User: The target is an N-acetyltransferase domain-containing protein: MKIAESERVFIRRFLQQDAQGLLNYLSAPYPACFFDEKLADLEAAVQEARKRSIDATQFALCLQQTGDLIGHLFACDDEEPDARTRNVGWYLNPAYQGHGYAQEAATCLFNYLFREKNVRRIYAYVADDNAGSQRLCQRLGMRLEGCFKEHVSFTDHNGIAIYENTQVYAILQKEWRIS

The starting nanobody, numbered sequentially, is: EVQLVESGGGLVQAGDSLRLSCTASGRLSSSALMAWFRQAPGKEREFVSVINFFEGPADYADSVRGRFSISADSAKNTVYLQMNSLKPEDTAVYYCAVVKPGGGYGNSLLNYVKHWGQGTQVTVSS

The two are predicted to dock like this:
Amino acid sequence: MKIAESERVFIRRFLQQDAQGLLNYLSAPYPACFFDEKLADLEAAVQEARKRSIDATQFALCLQQTGDLIGHLFACDDEEPDARTRNVGWYLNPAYQGHGYAQEAATCLFNYLFREKNVRRIYAYVADDNAGSQRLCQRLGMRLEGCFKEHVSFTDHNGIAIYENTQVYAILQKEWRIS
Amino acid sequence: EVQLVESGGGLVQAGDSLRLSCTASGRLSSSALMAWFRQAPGKEREFVSVINFFEGPADYADSVRGRFSISADSAKNTVYLQMNSLKPEDTAVYYCAVVKPGGGYGNSLLNYVKHWGQGTQVTVSS
Repeated sequence: MKIAESERVFIRRFLQQDAQGLLNYLSAPYPACFFDEKLADLEAAVQEARKRSIDATQFALCLQQTGDLIGHLFACDDEEPDARTRNVGWYLNPAYQGHGYAQEAATCLFNYLFREKNVRRIYAYVADDNAGSQRLCQRLGMRLEGCFKEHVSFTDHNGIAIYENTQVYAILQKEWRIS
Repeated sequence: EVQLVESGGGLVQAGDSLRLSCTASGRLSSSALMAWFRQAPGKEREFVSVINFFEGPADYADSVRGRFSISADSAKNTVYLQMNSLKPEDTAVYYCAVVKPGGGYGNSLLNYVKHWGQGTQVTVSS
């Protein structure tokens, strides 16, 4: 069942049958802010698909033409003092980069959240080394509201800790332009 | 702060049914997971069932799949556990819980519980 859609993509809930699709793009994730999402094998992917299948914060991103899983988005209200605020994020399979799919996906998610779920404020954490997501936030009309120095750490493929700065982008319902 | 109150426990015979209820006081997040766990005497607390409170998808421990059914009534801020074909092995204190999404499945959900209920005793005699 499609939750939201655009010309070329749609978002839906994850299904347990998404295990192989998840493994296809999370077996070697990049950049470093996604290293902790790595799925080592199909067994790990089956567990992840089962977990996501009951998790309403997670959205499967699929192509309209084939139904193929090409990435995911999330929208969380856990830990928020205001019920109409969402922390969002996205990850696109690198094989599908360069075609505007992430922008279509984020646009349809933001339409859903602002219009159908009556969300008031959306914000995203974006790593300093994730220039693609920084540009996407700018194209979505989001404002840079802050930068947290050495906010998070991740473990690289060699087991070494990486400390990253985190930018915060945000947009309000009243600022959102529906395309 | 969310508080959880379970009810509906009791003493029944094998093969009987019971329905447990758990009512939450306070606001649940739109992505809330609510779960039932149980603890038999001398055993560790174990996963029984979990539901996405507002959207409805659910999961079950293998030992109860097909016999137990979890459901939610968002208007009453309540989750239910319908327990059919009860066995003596189902004897336990049953706990309602609010669980942070994204933490896992089955028993791993224990590490992501945000709020516990006080529990309700279910006893199934042979």

Structures and outcomes here are all computed predictions, with no assay behind them.

The first candidate pairs G102->V with G104->R. The binder's G102 backbone hydrogen-bonds to target K51 and D55, while G104 only grazes K51. What happens to the interaction?

Advisor: It is predicted to loosen. Both hydrogen bonds disappear, and neither new side chain makes firm contact. This CDR3 stretch may need glycine's flexibility, though neither substitution can be blamed alone. The starting design remains the template.

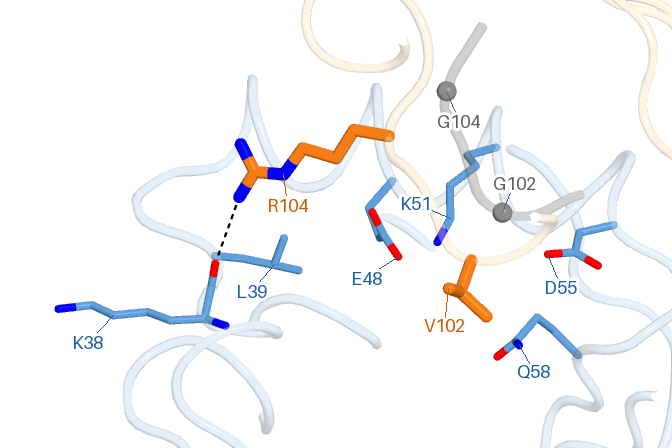
G102->V and G104->R near target E48, K51 and D55, with old side chains gray, new ones orange and target residues blue. The close-ups each come from a single predicted structure, whose polar contacts are dashed; only those that persist from model to model count as bonds in the text.

User: Binder E55 forms a salt bridge with target R13 and rests on A56, while binder K100 brushes target D78. Does E55->Q with K100->G gain or lose affinity?

Advisor: It loses a great deal of predicted affinity, and no reliable bound arrangement emerges. Removing the charge that pairs with R13 could hurt, as could a floppier CDR3.

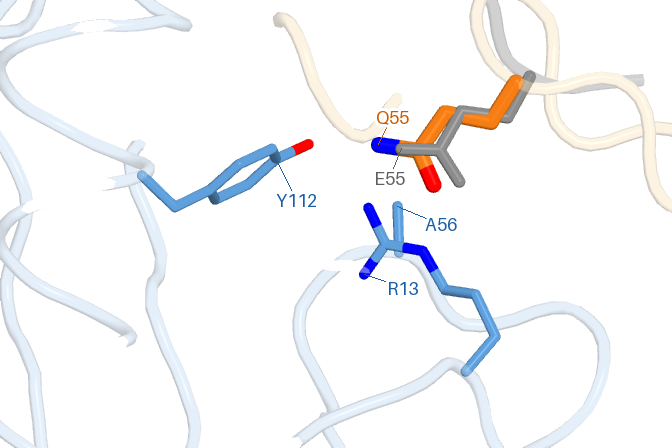
E55->Q beside target R13, A56 and Y112.

User: Binder S31 hydrogen-bonds to target D77. True or false: S31->F with E55->L, again replacing the partner of target R13, boosts affinity.

Advisor: False; predicted affinity falls. F31 lies against target A56, T57, C76, D77 and R86, and L55 still meets A56. However, the R13 salt bridge and hydrogen bonds to D77 are lost, and the added packing apparently cannot replace them.

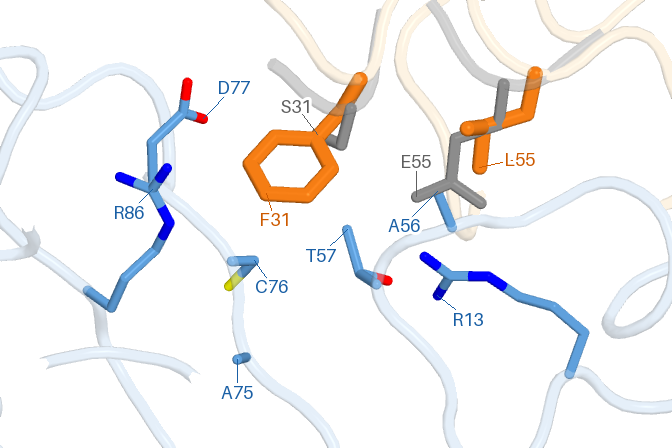
S31->F and E55->L with target R13, A56, D77 and R86.

User: In CDR1, S30 hydrogen-bonds to target D77 and R86. What does S30->W do?

Advisor: It tightens the modelled interaction and joins the template. W30 keeps the backbone hydrogen bond to D77 and spreads over target A56, T57, D77 and R86, probably burying enough surface to outweigh serine's side-chain bonds. Binder S31 adds a backbone bond to D77, and binder E55 gains a salt bridge with target K117.

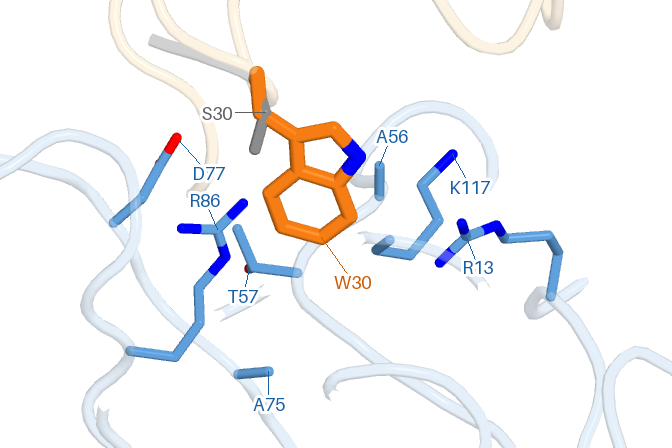
S30->W among target A56, T57, D77 and R86.

User: P101 in CDR3 lightly touches target D55. Does P101->K gain or lose affinity?

Advisor: It loses affinity in the prediction, although K101 reaches target D78. The contacts don't explain this; proline's rigidity may help shape the loop.

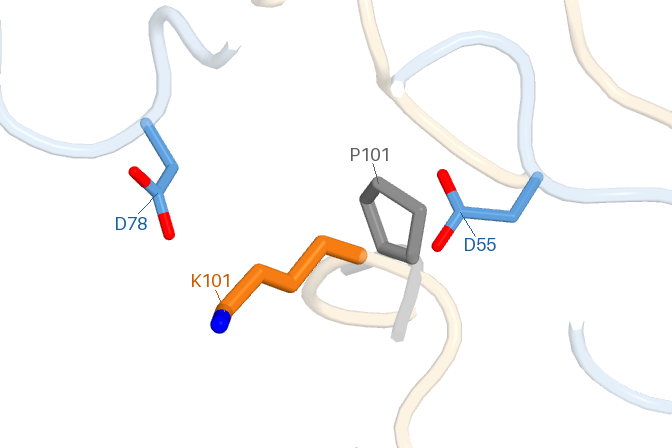
P101->K near target D55 and D78.

User: Binder S31 now bonds to target D77 through both backbone and side chain, and binder A58 skims target I54. True or false: S31->H with A58->L raises affinity.

Advisor: False; expected affinity drops sharply, and the binder cannot be placed with confidence. Histidine may disrupt the bonding to D77, but the leucine could also be responsible.

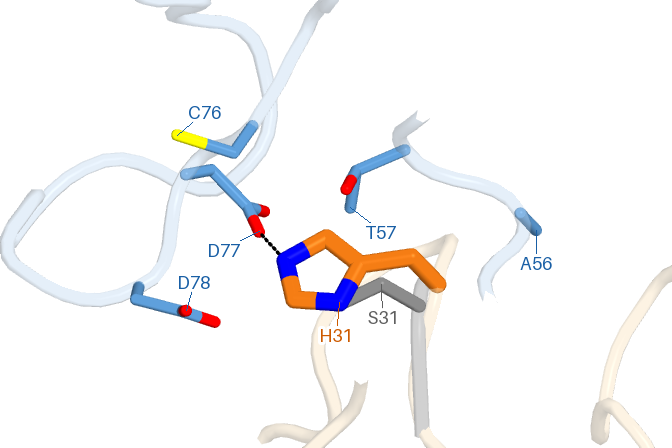
S31->H beside target A56, T57 and D77.

User: S29 in CDR1 hardly reaches target D77, and P57 in CDR2 sits on target I54. Say what S29->R with P57->M does.

Advisor: The predicted interaction tightens, and both enter the template. R29 hydrogen-bonds to the target backbone at D77 and E80, while M57 covers target R13 and A56 as well as I54. Longer reach plausibly helps at either site.

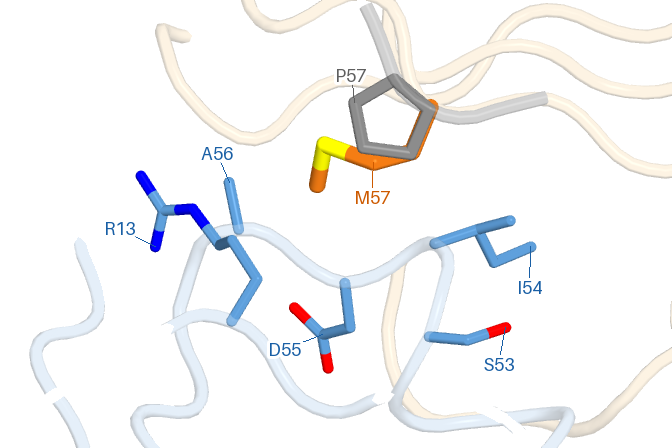
P57->M with target R13, I54 and A56.

User: A32 in CDR1 has no consistent contact with the target. Does A32->S gain or lose affinity?

Advisor: Neither; computed affinity is about the same. Serine finds no steady partner either, so its hydroxyl seems to add little. The template keeps alanine.

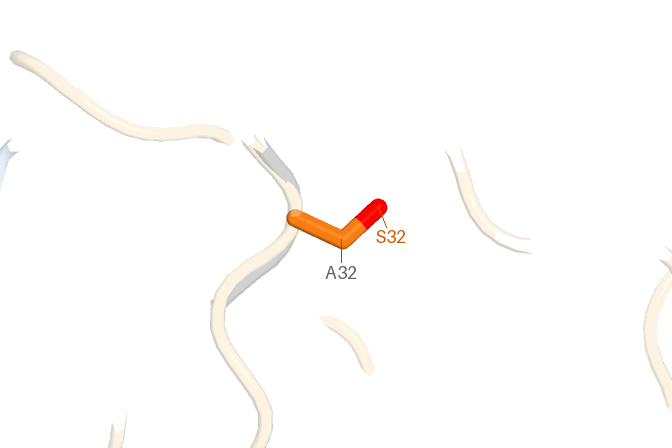
A32->S, with no target residue close enough to draw.

User: Y105 in CDR3 leans on target Q47 and R50. True or false: Y105->W boosts affinity.

Advisor: False; predicted affinity stays roughly level. Tryptophan meets the same residues, suggesting that tyrosine's ring already covers the useful surface. Y105 stays.

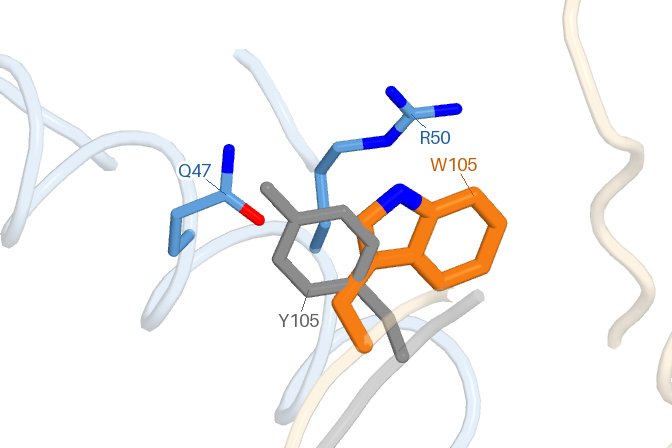
Y105->W against target Q47 and R50.

User: L33 in CDR1 contacts target I54, while V99 in CDR3 has no stable target contact. What do L33->F and V99->A do together?

Advisor: They tighten the modelled interaction, and both are carried forward. F33 spans target I54 and D55, while A99 still lacks a partner. Binder P101 settles onto D55, Y105 shifts from target Q47 to K51, and binder V50 leaves I54. The broader ring may fit better, or alanine may let CDR3 resettle.

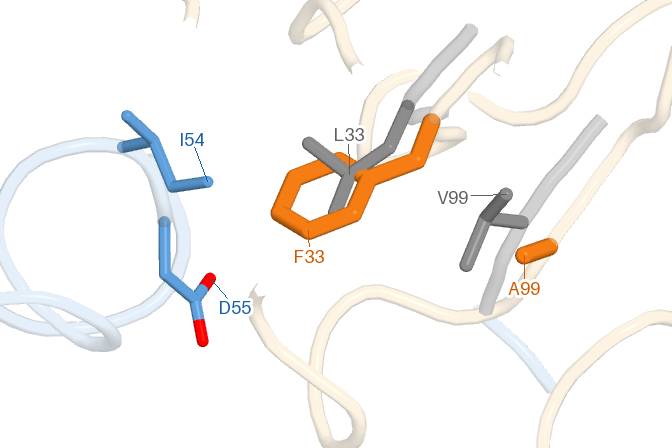
L33->F and V99->A with target I54 and D55.

User: N52 in CDR2 hydrogen-bonds to the backbone of target I54, and binder Y105 now lies along target R50 and K51. Does N52->Y with Y105->M gain or lose affinity?

Advisor: It is predicted to lose affinity. Y52 touches target A56 but gives up the hydrogen bond, and M105 contacts target R50, K51 and I54. The cost may come from the missing bond, the missing ring at 105, or both.

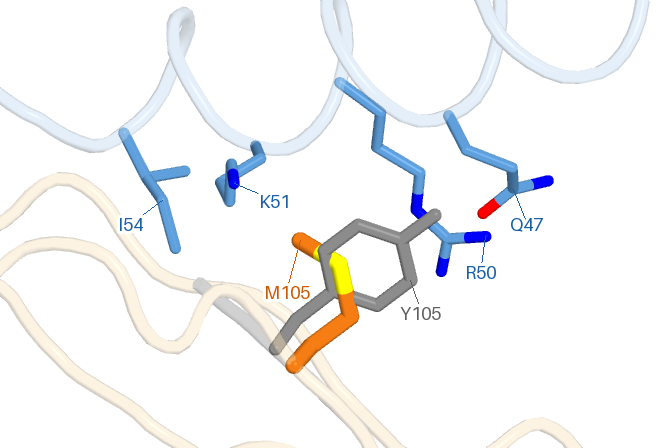
Y105->M near target Q47, R50, K51 and I54.

User: In the current template, binder K100 rests on target D78 and forms salt bridges with D78 and E79. True or false: K100->S improves affinity.

Advisor: False; computed affinity goes down. Serine scarcely reaches D78, and both bridges vanish. Binder K114 picks up a bridge to D78, but this acidic loop appears to favor a long, positive side chain at 100.

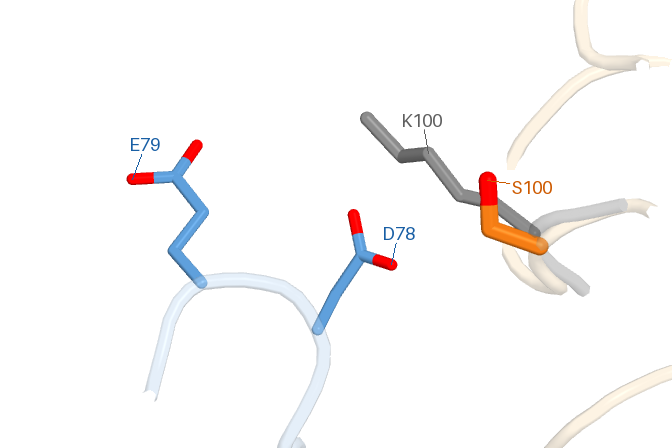
K100->S beside target D78 and E79.

User: G104 in CDR3 just brushes target K51 and I54. Say what G104->A does.

Advisor: It loosens the predicted interaction, even though alanine rests against K51 and binder Y105 gains a hydrogen bond to target Q47. The contacts don't account for the loss; perhaps the loop needs a backbone shape that glycine adopts more easily.

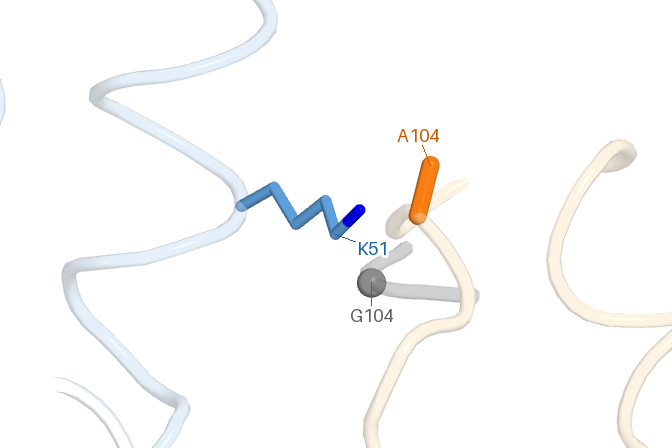
G104->A next to target K51.

User: Its neighbor G103 makes only faint contact with target K51. Does G103->W gain or lose affinity?

Advisor: It loses heavily in predicted affinity. Tryptophan merely grazes target D36 and K51, so it probably restricts the glycine-rich loop while burying little in return.

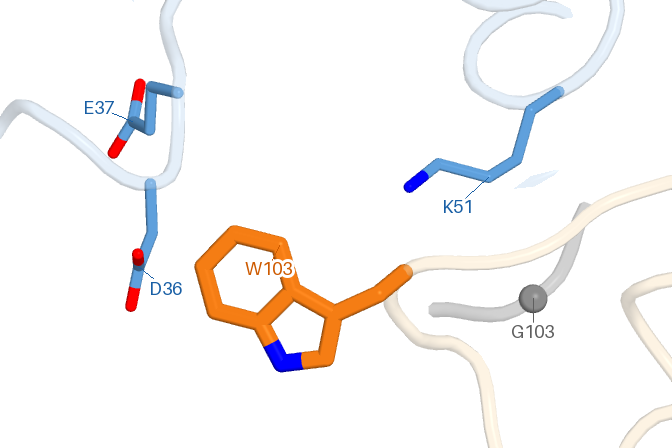
G103->W near target D36, E37 and K51, with the old binder laid onto the new pose.

User: Binder R29 bonds to the target backbone at D77 and E80 and lies against D77 and D78. Binder Y105 rests on target R50 and K51. True or false: R29->N with Y105->F boosts affinity.

Advisor: False; expected affinity holds about level, so the template is unchanged. N29 retains the D77 contacts, F105 keeps tyrosine's packing, and binder R27 gains a hydrogen bond to the backbone of target P81. Neither the charge at 29 nor the hydroxyl at 105 looks essential, though opposing effects could cancel.

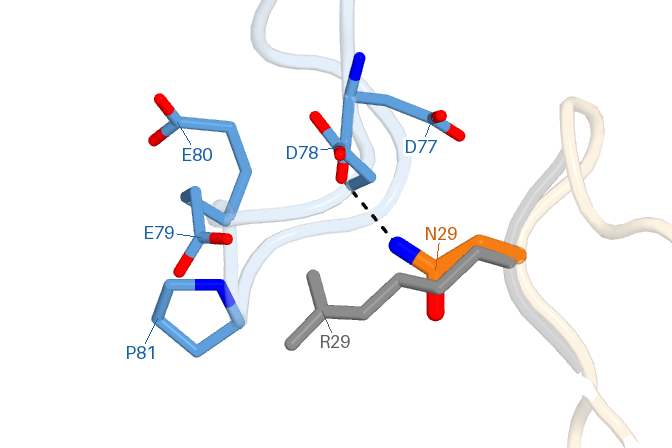
R29->N along target D77 through P81.

User: What does K100->T with G104->M do? The lysine pairs with target D78 and E79, and the glycine skims target K51 and I54.

Advisor: It greatly loosens the modelled interaction. T100 loses the salt bridges and hardly meets D78, while M104 finds no lasting contact. The penalties seen earlier at these two positions may be adding up.

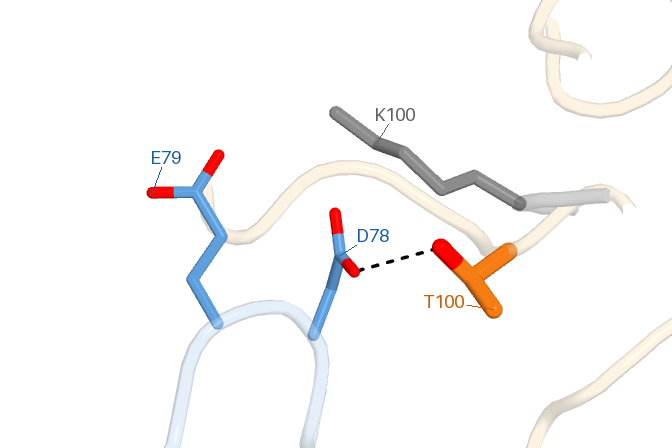
K100->T beside target D78 and E79.

User: Which candidate is best overall?

Advisor: The template carrying S29->R, S30->W, L33->F, P57->M and V99->A has a confidently modelled interface and is predicted to bind far better than the start.

Its sequence is: EVQLVESGGGLVQAGDSLRLSCTASGRLRWSAFMAWFRQAPGKEREFVSVINFFEGMADYADSVRGRFSISADSAKNTVYLQMNSLKPEDTAVYYCAVAKPGGGYGNSLLNYVKHWGQGTQVTVSS

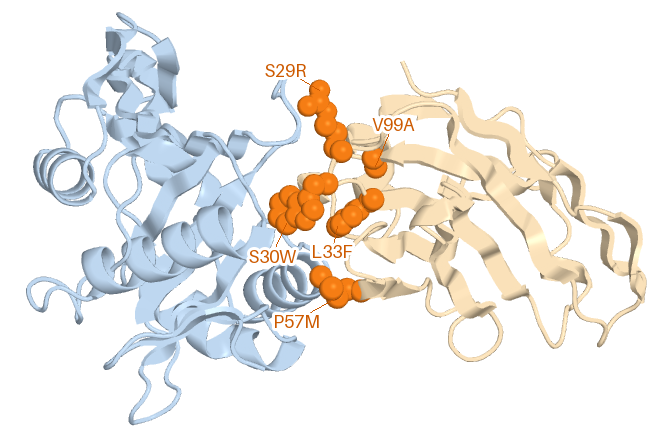
The whole final complex, with the target pale blue, the binder pale orange and the changed side chains as orange spheres.

User: What does this target want from a binder?

Advisor: The predictions favor large hydrophobic side chains over the target's I54 to T57 stretch: binder W30, F33 and M57, although only W30 shows its benefit in isolation. Along the acidic loop from target D77 to E80, they favor hydrogen bonding from arginine or asparagine at binder 29 and serine at 31, plus a positive lysine at 100.

The best candidate also keeps binder N52 bonded to the target's I54 backbone, binder E55 paired with target R13 and K117, and the untested binder D59 paired with target R50. At binder 105, each aromatic ring tried appears acceptable.

The predictions argue against replacing P101 or the glycines at 102 to 104, and against removing the charge at 100. Candidates that replace S31, N52 or E55 also fare worse, though always alongside another substitution. Added bulk seems to pay where it covers target surface while sparing these polar anchors and the shape of CDR3.